Single and paired edits to a minibinder against a recombinase catalytic domain

The target is a resolvase/invertase-type recombinase catalytic domain-containing protein from Eubacteriales, and the sequence may cover only one domain of it. The site is a largely nonpolar patch of strands with flanking loops and helix ends. The binder is a helical protein of 87 residues. All structures, and all judgments of whether an edit helps, harms or preserves binding, come from computation rather than measurement.

Target sequence: MNKYNGTYMYEGLLFIKSMMSFNNVMKQAVEDQAYAFKVGIECNDVAVDDGVSTSVDREQMRNLIEKLETGKYAVLVVEDIYDITRNPEDLMAMMDRINNLVVTIFDLGTMSARYNNHAVEC

Starting binder: SIDKMLKLLKFYIKNMDDLAEEFPEYEDEFEELKKDAEELYDEIEKSEDKDDEEEIKKFKKEVIELGAKFLALFVKIMKDKDEFEEE

A model of the two together, with the target as the first chain:
Amino acid sequence: MNKYNGTYMYEGLLFIKSMMSFNNVMKQAVEDQAYAFKVGIECNDVAVDDGVSTSVDREQMRNLIEKLETGKYAVLVVEDIYDITRNPEDLMAMMDRINNLVVTIFDLGTMSARYNNHAVEC
Amino acid sequence: SIDKMLKLLKFYIKNMDDLAEEFPEYEDEFEELKKDAEELYDEIEKSEDKDDEEEIKKFKKEVIELGAKFLALFVKIMKDKDEFEEE
């Protein structure tokens, strides 16, 4: 968490999974970044997944984990937690992996912080 | 791993103090989370089982839960503040 113009902000990484065009994905990213900023999460970096693969071992997921492993981000922001994966067991395992990097997952769709099968609603 | 958890908890406690001062209407909520963080910090620091994988797993789960609660409270404050400042 950093102080920004006298206000504390979380350092976030925005994850977007979308099969839309590049221009529409970038517009979506800008809108999500602005919304996250209003609620105290500064997402200066974005990880994009084009939705072609559904594997939890997909290149875009490995790249996401590599970014989180840098220690730059305290929060991973997603539009929907199921963008990580649709399989419930794989989702739990990946959320545990991300949480073990000391990164909290924030779901913009539900306005909740997520860990394992739990949500803390704002 | 233990060292990272202790550093993170110390960081949370400091931020909770600062935020309680900045947002006094949420002081009670921050004091409750701070108490939980301080208790967890003491429990981890004094643990005789720092090499026990199950004990470490338990601590990680508790730190993660605390971090999620703090984030949710902070986001709630920022959301409420933004709603007061809209046209």

Initially, binder helix 3 runs across target Val39, Ile41, Phe106 and Tyr115, while helix 1 meets target Met1, Tyr8 and Val102. Each step edits the running best, initially the starting binder, and is compared with it. Edited positions are always the binder's.

Step 1. Lys60→Ile is predicted to leave binding essentially unchanged. In helix 3, the lysine only grazes target Asn100, and the isoleucine only grazes target Asn99 and Asn100. Neither engages this polar edge firmly, which probably explains why the charge is not missed. The edit is not kept.

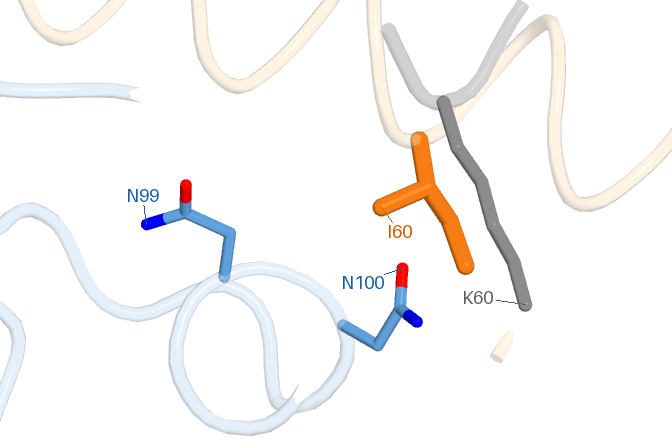
Lys60→Ile beside target Asn99 and Asn100, with the old side chain gray, the new one orange and target residues blue. Throughout, dashed lines are the polar contacts of just the one model drawn; the description keeps to bonds found in a majority of the models.

Step 2. With Ala72→Ile and Val75→Glu in helix 3, the modelled grip on the target loosens. Beforehand, Ala72 rests on target Val120, and binder Val75 sits among target Val39, Ile41, Phe106 and Cys122. The variant cannot be placed reliably, so its contacts are unknown. Burying a carboxylate among nonpolar groups is a plausible cost, but the bulkier isoleucine could also contribute. Both edits are dropped.

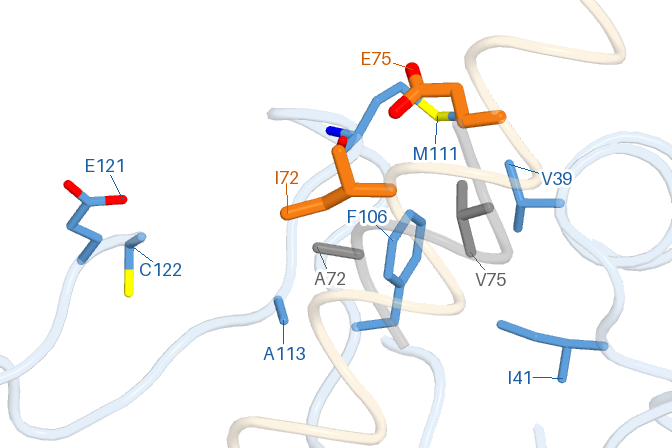
Val75→Glu and Ala72→Ile, with target Val39, Ile41, Phe106 and Cys122 among the residues drawn.

Step 3. The variant carrying Asp18→Glu and Leu71→Gln keeps roughly the predicted strength of the running best. In helix 1, Asp18 hydrogen-bonds to target Tyr8, whereas Glu18 finds no lasting partner. In helix 3, Gln71 retains the leucine's contacts with target Tyr10 and Phe106 but gives up target Ile41, Val75 and Thr104. The binder shifts, bringing its Phe11 and Tyr12 onto target Tyr10, which may offset the losses. Neither edit is kept.

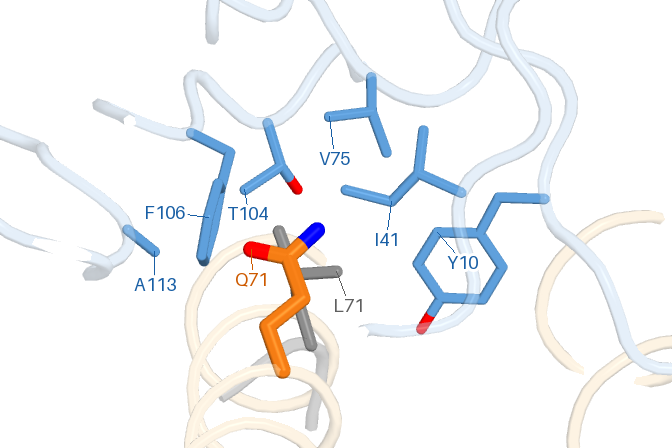
Leu71→Gln with target Tyr10, Ile41, Val75, Thr104 and Phe106.

Step 4. With Ile64→Lys, the binder is expected to bind about as tightly as the running best. The isoleucine, in helix 3, lies against target Asn99 and Tyr115. The lysine keeps Asn99, leaves Tyr115, and adds a salt bridge to target Asp96 and a hydrogen bond to target Asn100. These exposed polar bonds seem only to compensate for the lost packing, and Ile64 stays.

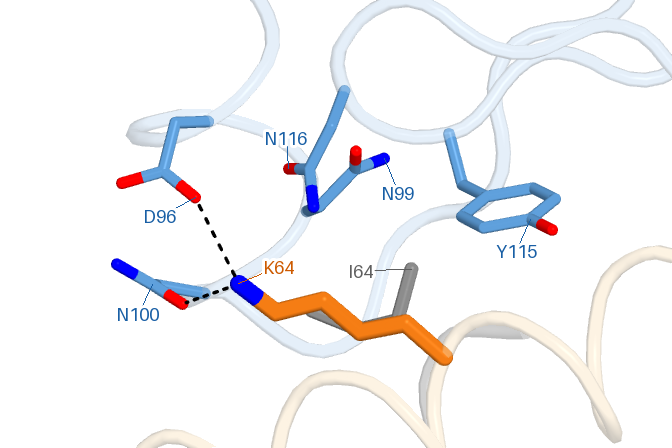
Ile64→Lys with target Asp96, Asn99, Asn100 and Tyr115.

Step 5. The edit is Glu65→Ile, and the predicted hold on the target becomes much tighter. Both side chains lie against target Tyr115 from helix 3, and the only other change is that binder Lys4 stops packing against target Val102. The gain probably reflects the nature of the contact: a branched hydrocarbon can cover an aromatic ring without the cost of stripping water from a carboxylate. This variant becomes the running best.

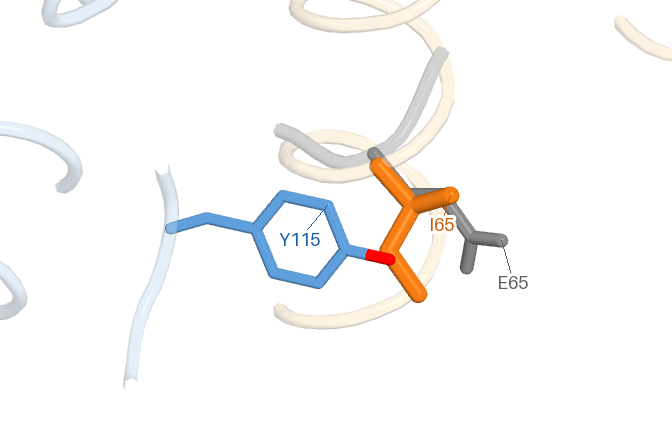
Glu65→Ile beside target Tyr115.

Step 6. Tyr12→Trp is predicted to make little difference to binding. Neither ring at this helix 1 position touches the target consistently, so the larger one apparently has nothing to cover. Nearby, binder Asp18 engages target Tyr8 while binder Glu22 leaves it. The edit is not kept.

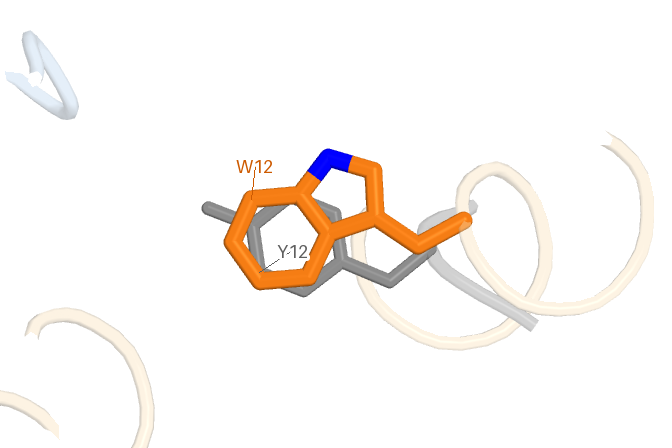
Tyr12→Trp, with no target residue close enough to be drawn.

Step 7. With Ile64→Leu and Phe74→Trp, both in helix 3, the computed grip loosens sharply. Leu64 adds target Val102 and Val103 to the isoleucine's partners. Trp74 keeps target Tyr8, Tyr10 and Gly40 and trades Met1 for Thr7, while binder Leu8, Leu19 and Glu22 lose their holds on target Val102, Met1 and Tyr8, respectively. The bulky indole may push helix 1 away, although the effects of the edits cannot be separated. Both are discarded.

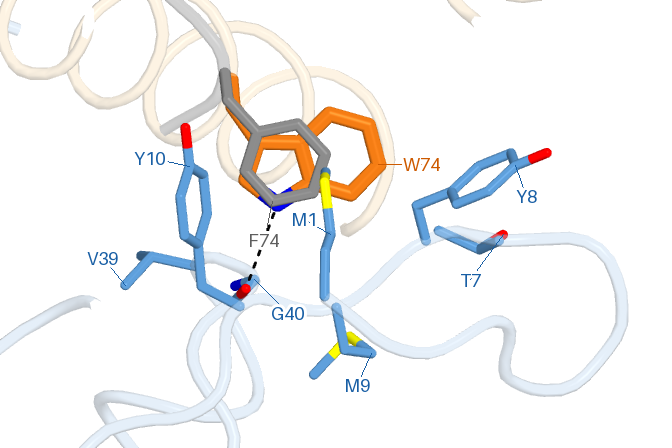
Phe74→Trp with target Met1, Thr7, Tyr8, Tyr10 and Gly40.

Step 8. The Glu29→Lys variant loses predicted strength against the running best. This helix 2 position has no persistent target contact with either side chain, and the only change is an added contact between binder Phe11 and target Met1. The contacts do not explain the result. Glu29 is retained.

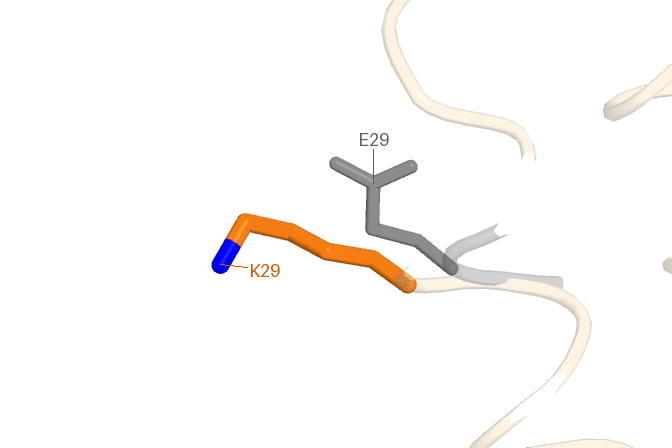
Glu29→Lys, with no target residue near enough to appear.

Step 9. With Ala68→Met, the binder is expected to bind more loosely. The alanine in helix 3 touches target Tyr115, and the methionine also reaches target Ala113, Arg114 and Val120. The binder moves, however: its Lys4 gains hydrogen bonds to the target backbone, but Ile65 leaves target Tyr115 and Lys69 leaves target Val120. The longer side chain probably displaces neighbours that are worth more than its own contacts. Ala68 stays.

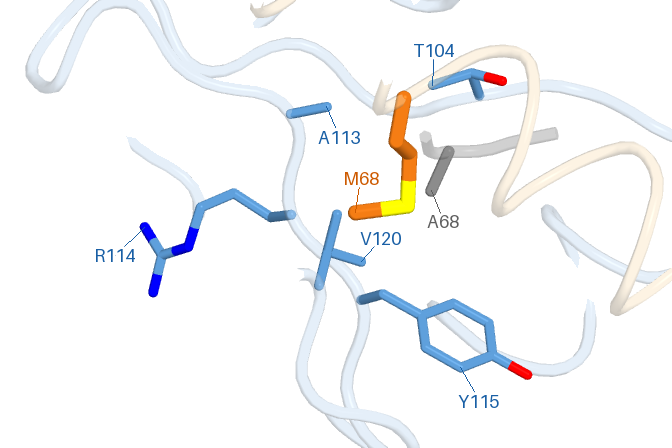
Ala68→Met with target Ala113, Arg114, Tyr115 and Val120.

Step 10. The edits are Ile64→Val and Glu85→Pro, and the predicted hold is tighter. Val64 keeps target Asn99 and Tyr115, adds Val102, Val103 and Thr104, and hydrogen-bonds through its backbone to Thr104. In the binder's C-terminal loop, Pro85 meets target Tyr35 and Lys38, where the glutamate had no stable partner. The binder resettles, and its Lys4 bonds to the backbone of target Tyr73, Leu101 and Val102. The smaller valine may let helix 3 approach more closely, but neither edit is tested alone. Both are carried forward.

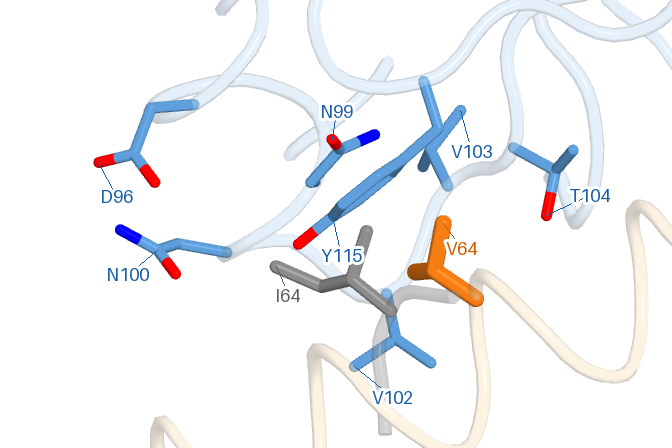
Ile64→Val with target Asn99, Val102, Val103, Thr104 and Tyr115.

Step 11. Phe74→Ile is predicted to strengthen binding. In the shifted pose, the phenylalanine lies against target Tyr4, Val39 and Gly40. The isoleucine sits between target Tyr8 and Val39, and binder Lys76 now reaches target Cys122. A compact nonpolar side chain appears to seat helix 3 better than a ring does, consistent with the result for the tryptophan-containing variant. The edit joins the running best.

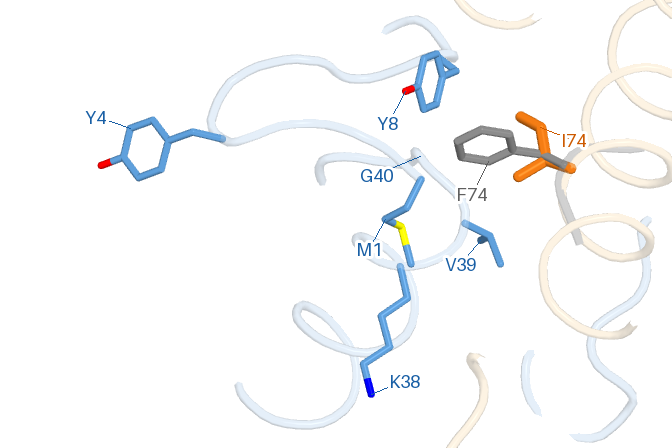
Phe74→Ile with target Tyr4, Tyr8, Val39 and Gly40.

Step 12. With Phe84→Met and Pro85→Leu, the modelled grip neither tightens nor loosens appreciably. In the binder's C-terminal loop, Phe84 touches target Met111, while Pro85 now only brushes target Lys38. Neither replacement holds a contact, which suggests that this tail contributes little in the current pose. The edits are not kept.

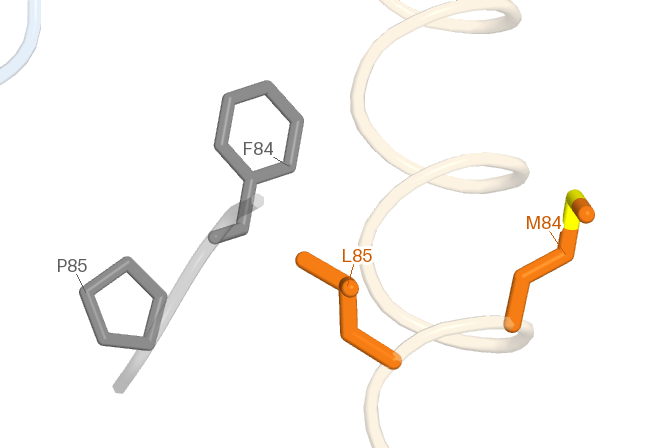
Pro85→Leu and Phe84→Met, with the old binder laid onto the new pose and no target residue close enough to be drawn.

Step 13. The Lys60→Leu variant loses predicted strength against the running best. Lys60 now lies along target Asn100 and Val102 and hydrogen-bonds to the Asn100 backbone. Leucine keeps the packing but cannot donate that bond, and binder Leu19 and Lys76 also lose target Tyr8 and Cys122, respectively. The missing bond is a likely cause, and it would explain the contrast with step 1, when the lysine had no such bond to lose. Lys60 stays.

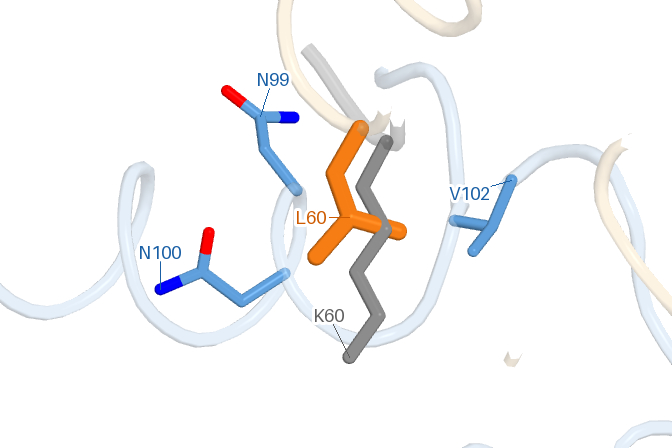
Lys60→Leu with target Asn99, Asn100 and Val102.

Step 14. With Ile65→Glu and Gly67→Ser in helix 3, the binder is expected to bind more loosely. The restored glutamate makes only glancing contact with target Tyr115. Ser67 presses on target Thr104, which the glycine merely skirted, while binder Val64 loses its hydrogen bond to Thr104 and binder Leu71 leaves target Val75. Step 5 suggests a cost for the glutamate, but crowding by the serine may contribute too. Both edits are dropped.

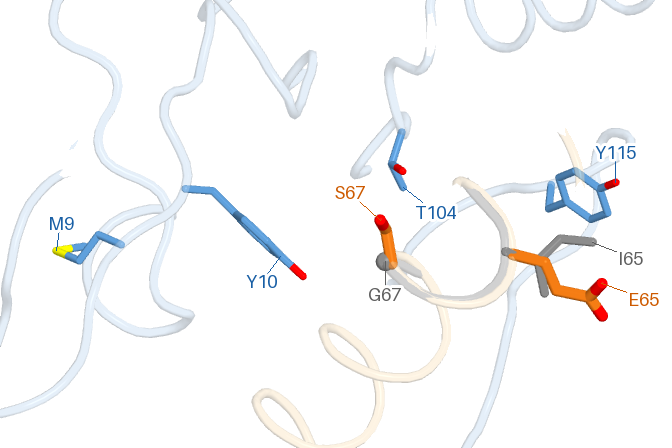
Gly67→Ser and Ile65→Glu with target Met9, Tyr10, Thr104 and Tyr115.

Step 15. The edit is Leu8→Met, and the predicted hold stays about the same. From helix 1, the leucine touches target Ala74. The methionine also reaches target Val102, while binder Phe11 loses target Tyr10. Either nonpolar side chain seems adequate here, and Leu8 is retained.

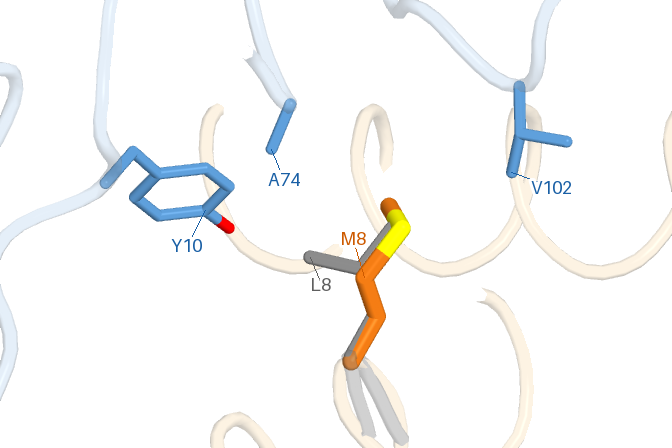
Leu8→Met with target Tyr10, Ala74 and Val102.

Step 16. Lys4→Leu is predicted to leave binding roughly unchanged. Leucine at this helix 1 position keeps the contact with target Val102 but forfeits the hydrogen bonds to the backbone of target Tyr73, Leu101 and Val102. Binder Leu8 moves from target Ala74 to Val102. The bonds may be worth little once competition from water is allowed for, or nonpolar packing may replace them. The edit is not kept.

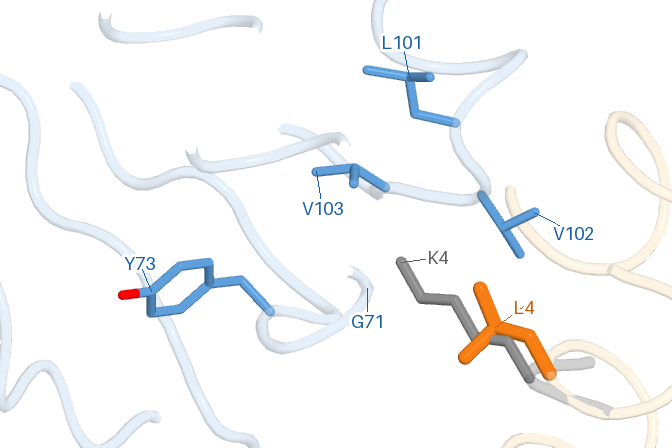
Lys4→Leu with target Tyr73, Leu101 and Val102.

Step 17. The computed grip of the Asn15→Met variant is about level with that of the running best. The asparagine in helix 1 lies against target Tyr8, and the methionine extends to target Tyr10 as well. The extra contact may be too slight to offset restraining a flexible side chain. Asn15 stays.

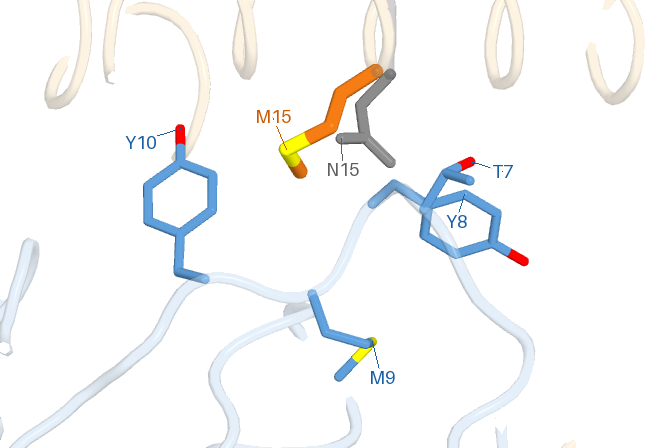
Asn15→Met with target Tyr8 and Tyr10.

The best design overall comes from step 11 and carries Ile64→Val, Glu65→Ile, Phe74→Ile and Glu85→Pro. It is predicted to bind far better than the starting binder, and its interface is modelled with confidence.

Final binder: SIDKMLKLLKFYIKNMDDLAEEFPEYEDEFEELKKDAEELYDEIEKSEDKDDEEEIKKFKKEVVILGAKFLALIVKIMKDKDEFPEE

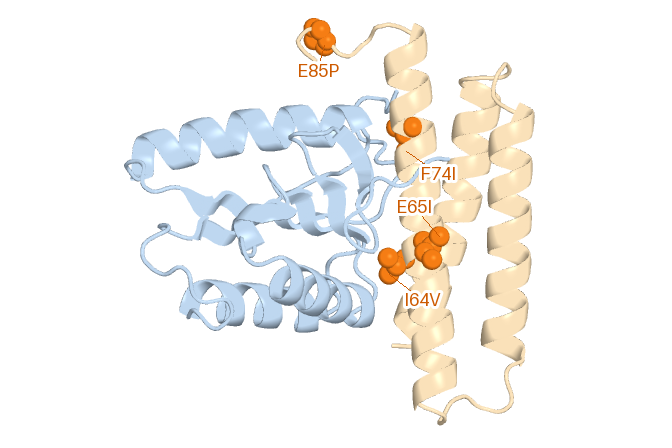
The final complex, with the target pale blue, the binder pale orange and the side chains that differ from the start as orange spheres.

Against this target, the predictions favor a closely seated helix 3 with compact nonpolar side chains. The best-supported choices are isoleucine at binder position 65, against target Tyr115, and at position 74, between target Tyr8 and Val39. Valine at 64, beside target Val102 to Thr104, is favored in combination with Pro85, although that proline later proves replaceable. Binder Leu71 and Val75 cover the patch around target Val39, Ile41 and Phe106, though Gln71 is tolerated in an early paired edit. Position 68 is best left small, and position 60 favors a donor such as lysine once it can reach the backbone of target Asn100. Helix 1 is more permissive, accepting nonpolar replacements at positions 4, 8 and 15 without predicted gain.

The predictions argue against glutamate at binder position 65, methionine at 68, leucine at 60 and, for reasons the contacts leave open, lysine at 29. Glu75 with Ile72, Trp74 with Leu64, and Ser67 with Glu65 are disfavored as pairs. Extra contacts made by a larger side chain bring no predicted benefit when they come at the expense of its neighbours' fit.